A phenylalanine on a surface helix, flanked by glutamate, lysine and valine, gives this site a greasy patch in otherwise charged surroundings. The target is a histidine phosphatase family protein from Campylobacterales, and its partner is a 72-residue helical minibinder. Nothing here is measured in a lab: every structure and every effect is a computational prediction.

Target sequence: MKLPTIILLRHGQTLWNVEGRYQGQLNSDLTSLGKEQAKNNALKIVKNIEKFSLEQNAFKFFSSPLGRAKETAYIICDTLGLDRKNIIFDNNIQEVNYGIFEGKTKEFCKVTYAKEFQEREVNKWSYTLEGGESYETVTKRIHLWLERVKDEKVVILVAHEMINRALRGIYCSYDKKKMLKLRQKNDIVLKLENGQESIVE

Starting binder: MEELLEKLRKMSPEEFVEYKKEYFKEKGKEHVFEELYEAFKEEFLSGNEEVGEEFRKRFAELVLFEDDDDDV

Structure prediction before any mutation:
């Protein structure tokens, strides 16, 4: 399957990022820094849109519907001079559902749900926290999104760390171990192109 | 692991509570200590040997082993 070029963003920093809490499909507000990160990331896109002839508006803009991603997408859209109505929200690119961990700090989960934490660490691919999802489930919904966008030339996507990690693994053909170790800070914009990833400067 | 755990075992329940409080304070994570204390204060202060040993082990593992696979 030929895949589009994907300009891949993570939402800006949130209150729960600062506090070290699992968010999943719950939400917390962007911080002041998070809003600044979204604007600065948009400026990186502007610089590269002109360089790569994206001025023809031959691209689609997707976002997770979760509030932190939506707010980030609005800021980016406004900075790019696009109508917010152009943003396509898709549930398949929402963050992993962390189930019983949602709203809790990582340390709280390690102490309170020590057994579940350990079992998930041993088998992150298939293990499902109560009320949550495994990486296998996340990967299946990412494939549905990729099928939706397979005929696009360029896509801008605003989503989340774990979704972006899994998408990068699929797009670049990384094995599971490498996929699980990938990181994307809130202020990093990635370009996925021809099975490769690079940082947009 | 065993060296830290032996240190923790020498503490009274109250000393262990204070040790955890200071650990999180030094990391700028007082909210973590506050939530753990509110959830487990009876267990932390109970003096029950099995409960005390379990929580000392969990804390030692938290201190010595960080897992970065999840982004929060």
């Amino acid at each position: 399957m030929k895949l589009p070029t994907i300009i891949l963003l993570r939402h800006g920093q949130t209150l729960w990022n600062v506090e070290g809490r699992y968010q999943g499909q719950l939400n917390s507000d962007l911080t002041s820094l998070g809003k600044e990160q979204a604007k600065n990331n948009a400026l990186k896109i502007v610089k590269n849109i002109e360089k790569f002839s994206l001025e023809q508006n031959a691209f689609k803009f997707f976002s997770s519907p979760l509030g932190r991603a939506k707010e980030t997408a609005y800021i980016i859209c406004d900075t790019l001079g696009l109508d917010r109505k152009n943003i396509i929200f898709d549930n398949n690119i929402q963050e992993v559902n962390y189930g019983i961990f949602e709203g809790k700090t990582k340390e709280f989960c390690k102490v309170t749900y020590a057994k579940e934490f350990q079992e998930r660490e041993v088998n992150k691919w298939s293990y499902t926290l109560e009320g949550g999802e495994s990486y296998e489930t996340v990967t299946k919904r990412i494939h549905l999104w990729l099928e939706r966008v397979k005929d696009e030339k360029v896509v801008i996507l605003v989503a989340h760390e774990m979704i972006n990690r899994a998408l990068r693994g699929i797009y670049c053909s990384y094995d599971k171990k490498k996929m699980l170790k990938l990181r994307q800070k809130n202020d990093i914009v990635l370009k996925l192109e021809n099975g490769q990833e690079s940082i947009v400067e | 692991m065993e060296e830290l755990l032996e240190k923790l075992r020498k503490m009274s329940p109250e000393e262990f509570v204070e040790y955890k409080k200071e650990y999180f304070k030094e990391k700028g994570k007082e909210h973590v200590f506050e939530e753990l204390y509110e959830a487990f204060k009876e267990e932390f202060l109970s003096g029950n040997e099995e409960v005390g040993e379990e929580f000392r082990k969990r804390f030692a593992e938290l201190v010595l082993f960080e897992d970065d696979d999840d982004d929060v």

That phenylalanine is the target's F108. The binder's third and fourth helices cover it and nearby V111, while an aspartate-rich tail reaches toward the target's lysines and arginines. All substitutions are in the binder, and each mutant is built on and compared with the working design, the best so far.

## Mutant 1: A39F and R58N

The predicted binding call for A39F with R58N is a gain. In helix 3, F39 keeps alanine's contact with the target's F108 and extends to T112. In helix 4, N58 preserves arginine's hydrogen bond to the target's V111 backbone and its packing against V111 and A114. The binder's E35 also picks up hydrogen bonds to the target's T105. Neither substitution can be credited alone, and both are carried forward.

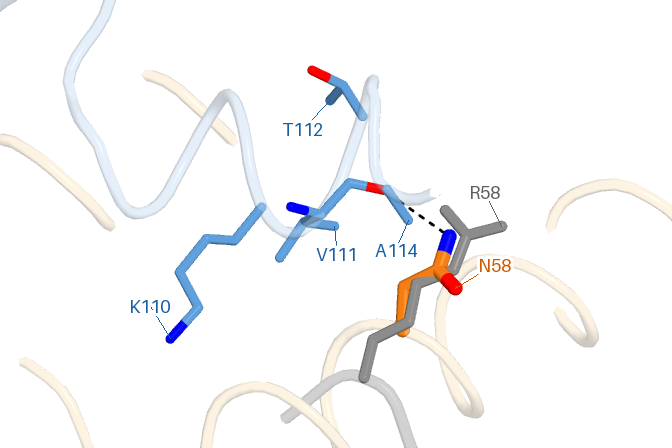
R58N, with the old side chain in gray, the new one in orange and the target's K110, V111, T112 and A114 in blue. The close-ups each come from a single predicted structure, whose polar contacts are dashed; the text goes by what most predictions agree on, which may be fewer bonds.

## Mutant 2: V32Y

With V32Y, predicted binding goes down sharply. This helix 3 valine rests against the target's T105 and E107, and with tyrosine there the binder can no longer be placed reliably. The likely reading is that a phenol ring overfills a space suited to a small branched side chain. Valine stays.

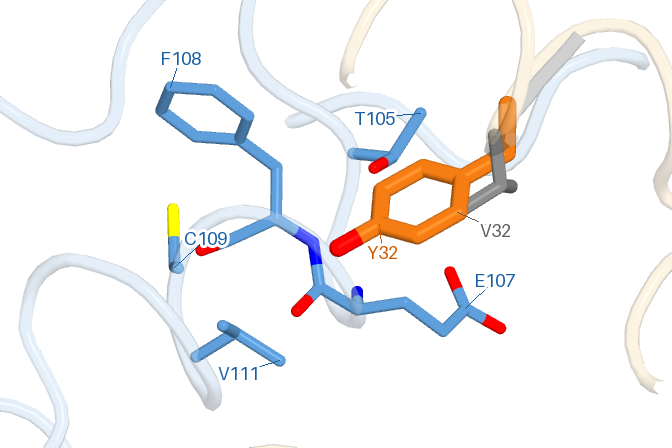
V32Y laid onto the earlier design's pose, beside the target's T105, E107 and F108.

## Mutant 3: L36E and D70Y

If L36E and D70Y were made, binding would probably be severely compromised. In the working design, L36 of helix 3 covers the target's F108 and V111, and D70 in the tail forms salt bridges with the target's R165 and R183. The mutant has no trustworthy docking. Putting a charge on the greasy patch or removing one beside the arginines could each be responsible, and both are dropped.

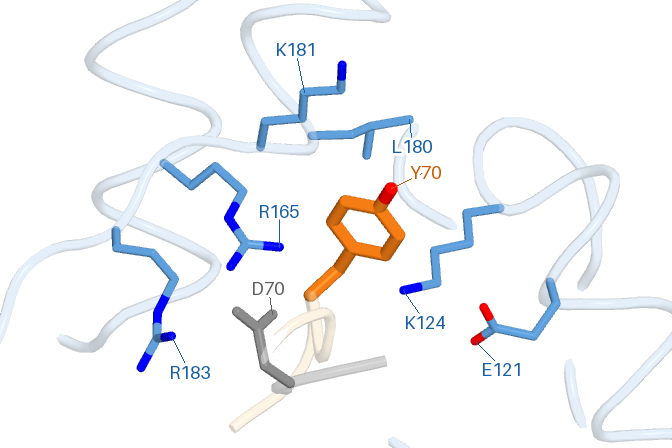
D70Y with the target's K124, R165 and R183.

## Mutant 4: F24K, L36I and D71W

F24K, L36I and D71W together probably make a far worse binder. F24, in helix 2, had leaned on the target's E107, and L36 on its hydrophobic patch. The working design's tail sits differently from the starting one, with D71 hydrogen bonded to the target's Y98 and Y135 and paired with its R120, K124 and R165. Tryptophan seems ill suited to that pocket, but the mutant's placement is too uncertain to apportion blame. None is kept.

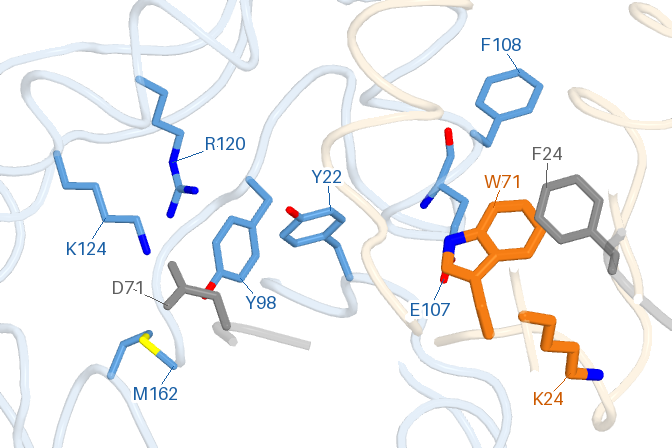
D71W and F24K laid onto the earlier design's pose, with the target's Y98, E107, R120 and K124.

## Mutant 5: F55L and F65R

The computed call for F55L with F65R is a large loss. Leucine at 55, in helix 4, no longer holds the contact phenylalanine made with the target's V111. Loop residue 65 bonds to the target's K110 through its backbone, which arginine still does. Lost packing at 55 is a plausible cause, though not an isolated one. Both phenylalanines remain.

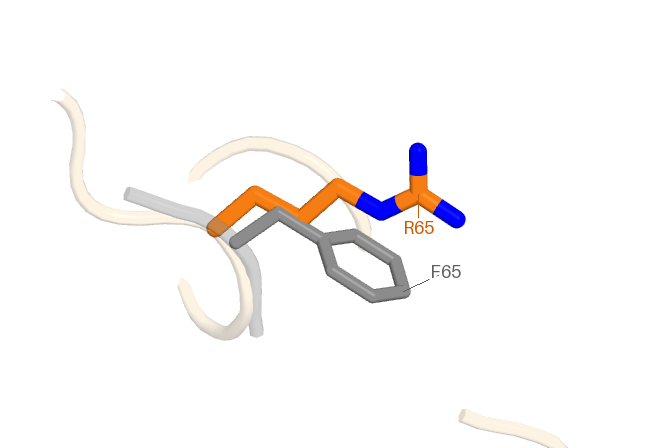
F65R, with no target residue near enough to be drawn.

## Mutant 6: H31F, F40H and E61R

With H31F, F40H and E61R, predicted binding goes up. In helix 3, F31 gives up histidine's hydrogen bond to the target's E19 backbone but spreads across E19, R21 and T105. H40 hydrogen bonds to the target's T112, where F40 had ceased to make a stable contact. In helix 4, R61 reaches the target's Q118, whereas glutamate had no regular partner. These gains may outweigh the loss of the binder's E35 hydrogen bonds to T105. All three join the working design.

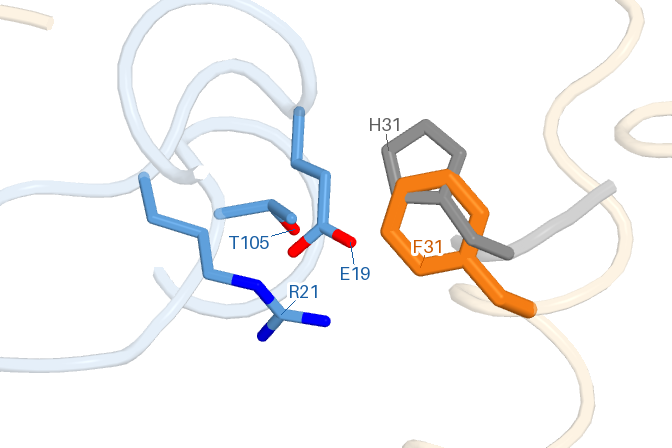
H31F with the target's E19, R21 and T105.

## Mutant 7: F39Y and D71W

Making F39Y and D71W would probably damage binding badly. Tyrosine adds a hydroxyl to the ring lying against the target's F108 and T112, while tryptophan again takes the carboxylate out of the basic pocket. No convincing complex emerges. Suspicion falls on D71W, shared with mutant 4, although it comes with other changes both times. The pair is discarded.

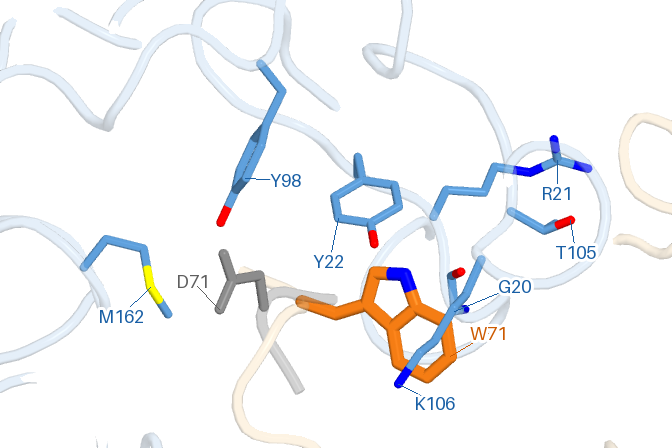
D71W with the target's Y22, Y98, K106 and M162.

## Mutant 8: K20M

K20M probably gives a better binder. Neither lysine nor methionine at this helix 2 position touches the target consistently, so direct contacts do not explain it. Elsewhere, the binder's V32 regains the target's E107 and E35 its hydrogen bond to T105, while F31 leaves the target's R21. Methionine may subtly alter how the binder's helices settle together. It is carried forward.

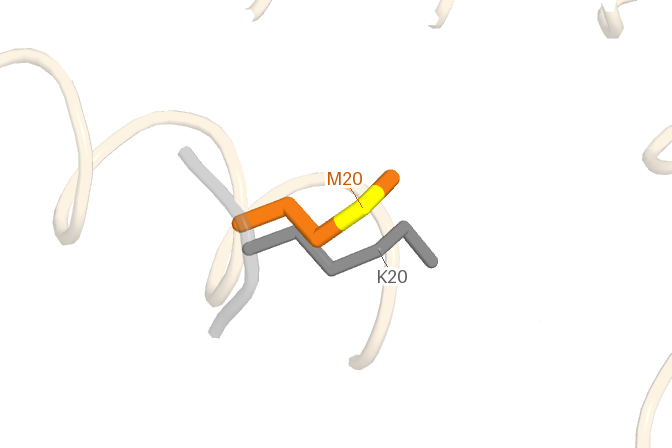
K20M, with no target residue within drawing distance.

## Mutant 9: F31V and F39A

The predicted call for F31V with F39A is a loss. F31 had rested on the target's E19 and T105, but valine merely grazes its R21. Alanine at 39 keeps the target's F108 and loses T112. Trimming both rings from helix 3 reduces coverage, which could account for the decline, and the working design is unchanged.

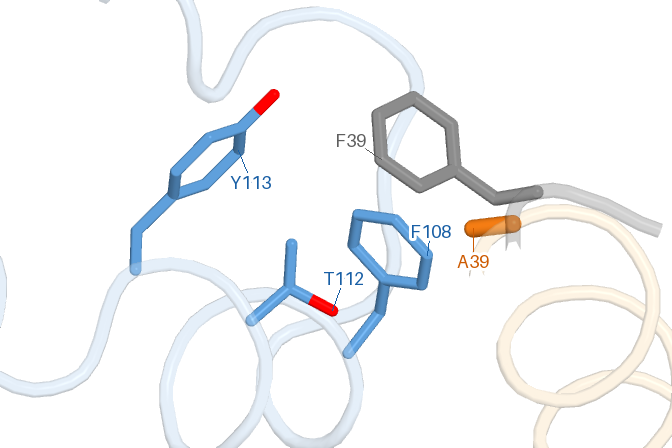
F39A with the target's F108, T112 and Y113.

## Mutant 10: F39A, H40N and V72T

With F39A, H40N and V72T, modelled binding falls steeply. Neither A39 nor N40 packs against the target's T112, although asparagine retains the hydrogen bond. At the tail's tip, threonine stays near the target's G20 and K106 but loses R21, Y22 and a backbone hydrogen bond to N17. The binder's F31 and V32 also leave the target's T105, suggesting a general loosening. None is retained.

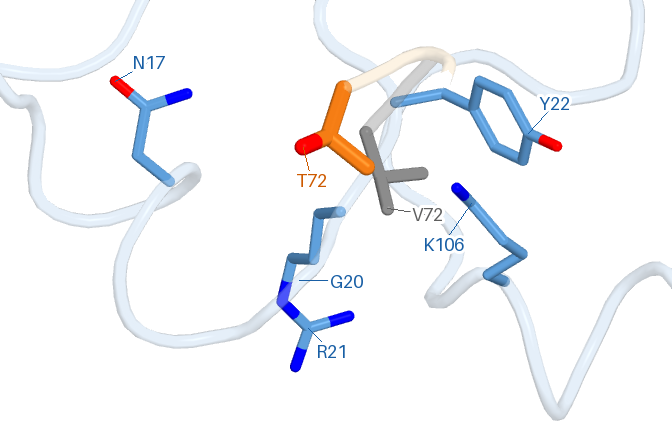
V72T with the target's N17, G20, R21, Y22 and K106.

## Mutant 11: E35I and N58F

If E35I and N58F were introduced, binding would probably be much weaker. Isoleucine cannot reproduce the helix 3 glutamate's salt bridge to the target's R21 or its hydrogen bond to T105. Nor can a phenyl ring replace asparagine's hydrogen bond to the target's V111 backbone. The mutant finds no dependable orientation, and either polar loss might explain that. Both are set aside.

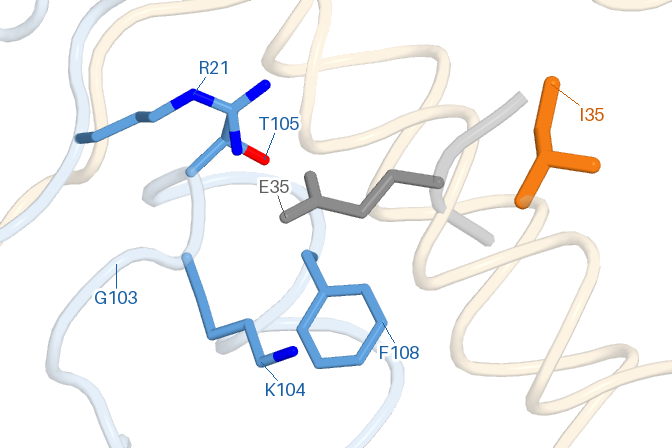
E35I laid onto the earlier design's pose, near the target's R21, T105 and F108.

## Mutant 12: L62N and F65W

L62N with F65W probably yields a worse binder. L62, in helix 4, lies across the target's E107, K110 and V111; asparagine keeps only K110, adding hydrogen bonds to it. W65 preserves its backbone bond and reaches the target's F117. The new contacts apparently fail to compensate, perhaps because the binder's F31 and E35 also lose hold of the target's T105. Neither substitution goes forward.

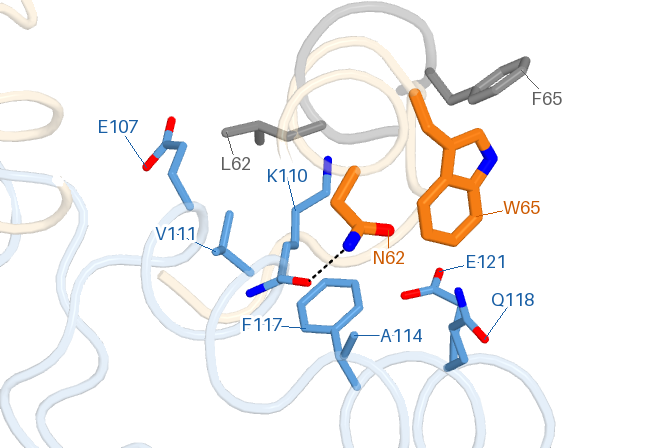
L62N and F65W with the target's E107, K110, V111 and F117.

## Mutant 13: Y23W and F39A

The computed call for Y23W with F39A is a gain. Position 23, in helix 2, has no lasting target contact before or after, and A39 again gives up the target's T112. The binder's F31 recovers the target's R21, but other contacts slip, so the interface offers no clear explanation. Tryptophan might improve internal packing. A ring at 39 is evidently dispensable here, which cautions against blaming F39A for mutants 9 and 10. Both substitutions are adopted.

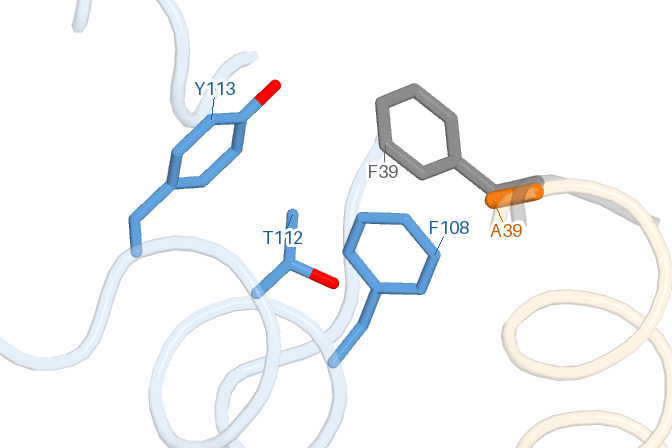
F39A beside the target's F108, T112 and Y113.

## Mutant 14: E35R, F55L and D68S

With E35R, F55L and D68S, expected binding drops a long way. Arginine at 35 puts a positive charge beside the target's R21, where there was a salt bridge, and L55 again loses the target's V111. In the tail, S68 still hydrogen bonds to the target's E121 and adds packing against K106 and F117. Repulsion and lost packing plausibly dominate, and the working design stands.

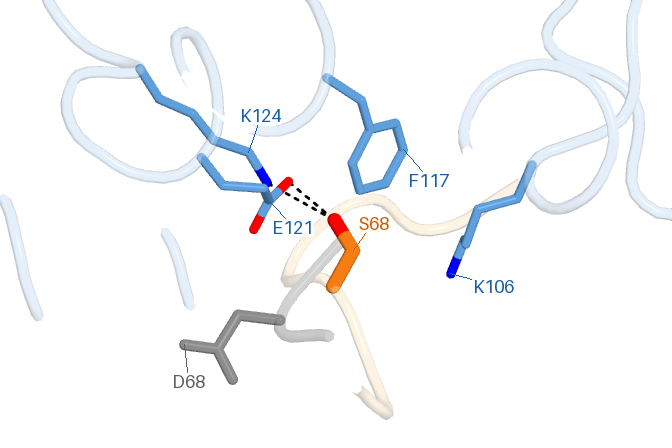
D68S with the target's K106, F117, E121 and K124.

## Mutant 15: E35L

If E35L were made, binding would probably suffer greatly. Glutamate here both pairs with the target's R21 and lies against its F108. Leucine could in principle supply the packing, yet no reliable bound arrangement is found. This lone substitution, together with the isoleucine and arginine mutants, suggests that the negative charge is what matters. E35 stays.

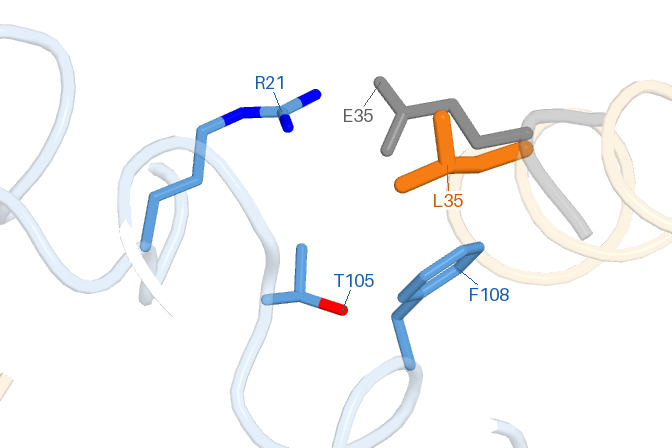
E35L with the target's R21, T105 and F108.

## Mutant 16: V32A, R61D and D69M

V32A, R61D and D69M probably produce a much poorer binder. A32 only brushes the target's T105, and D61 lets go of its Q118. In the tail, D69 had salt bridged to the target's R120 and K124 and hydrogen bonded to its Y22; methionine makes no persistent contact at all. That is the most extensive loss, though the three effects cannot be separated. All are rejected.

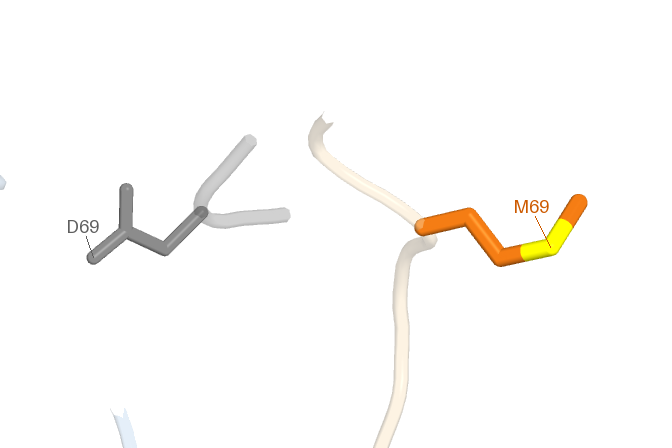
D69M with the old binder laid onto the new pose and no target residue close enough to draw.

## Mutant 17: D71E

The predicted call for D71E is essentially no change. Glutamate keeps the packing in the target's pocket, the salt bridges to R120 and K124 and the hydrogen bond to Y135. It loses the bonds to the target's Y98 and R165 and approaches its acidic E121. The pocket seems to tolerate a longer carboxylate without benefiting, so aspartate is retained.

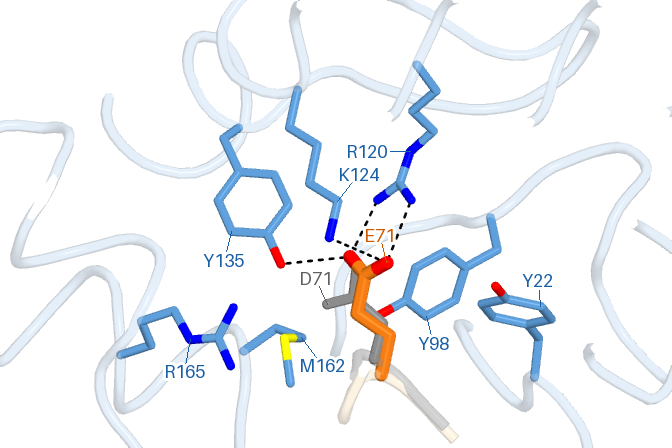
D71E with the target's Y98, R120, K124, Y135 and R165.

## What the target wants

The best design is mutant 13, predicted to bind far better than the start, with a confidently modelled interface. It carries K20M, Y23W, H31F, F40H, R58N and E61R, with position 39 back at alanine.

Final binder: MEELLEKLRKMSPEEFVEYMKEWFKEKGKEFVFEELYEAHKEEFLSGNEEVGEEFRKNFARLVLFEDDDDDV

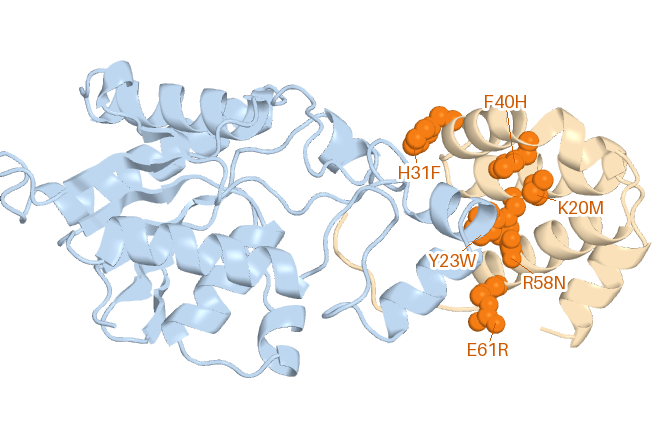
The whole final complex, with the target in pale blue, the binder in pale orange and side chains that differ from the start as orange spheres.

The predictions favor hydrophobic cover over the target's helix from E107 to V111, supplied by the binder's F24, L36, F55 and L62. Beside it they favor a compact valine at binder position 32 and a glutamate at 35 facing the target's R21, both supported by single substitutions. Around the rim, the binder's aromatic F31, hydrogen bonding H40 and N58, and long R61 are favored as parts of combinations, while position 39 accepts alanine or phenylalanine. Larger nonpolar side chains away from the interface, at binder positions 20 and 23, also accompany predicted gains.

In the binder's tail, the predictions favor carboxylates at 69, 70 and 71 to meet the target's R120, K124, R165 and R183, with either acid serving at 71. They disfavor a bulky ring at 32 and loss of the acid at 35. On the less certain evidence of combined substitutions, they also disfavor a charge at 36, a smaller side chain at 55, a polar one at 62 and hydrophobic replacements for those tail acids.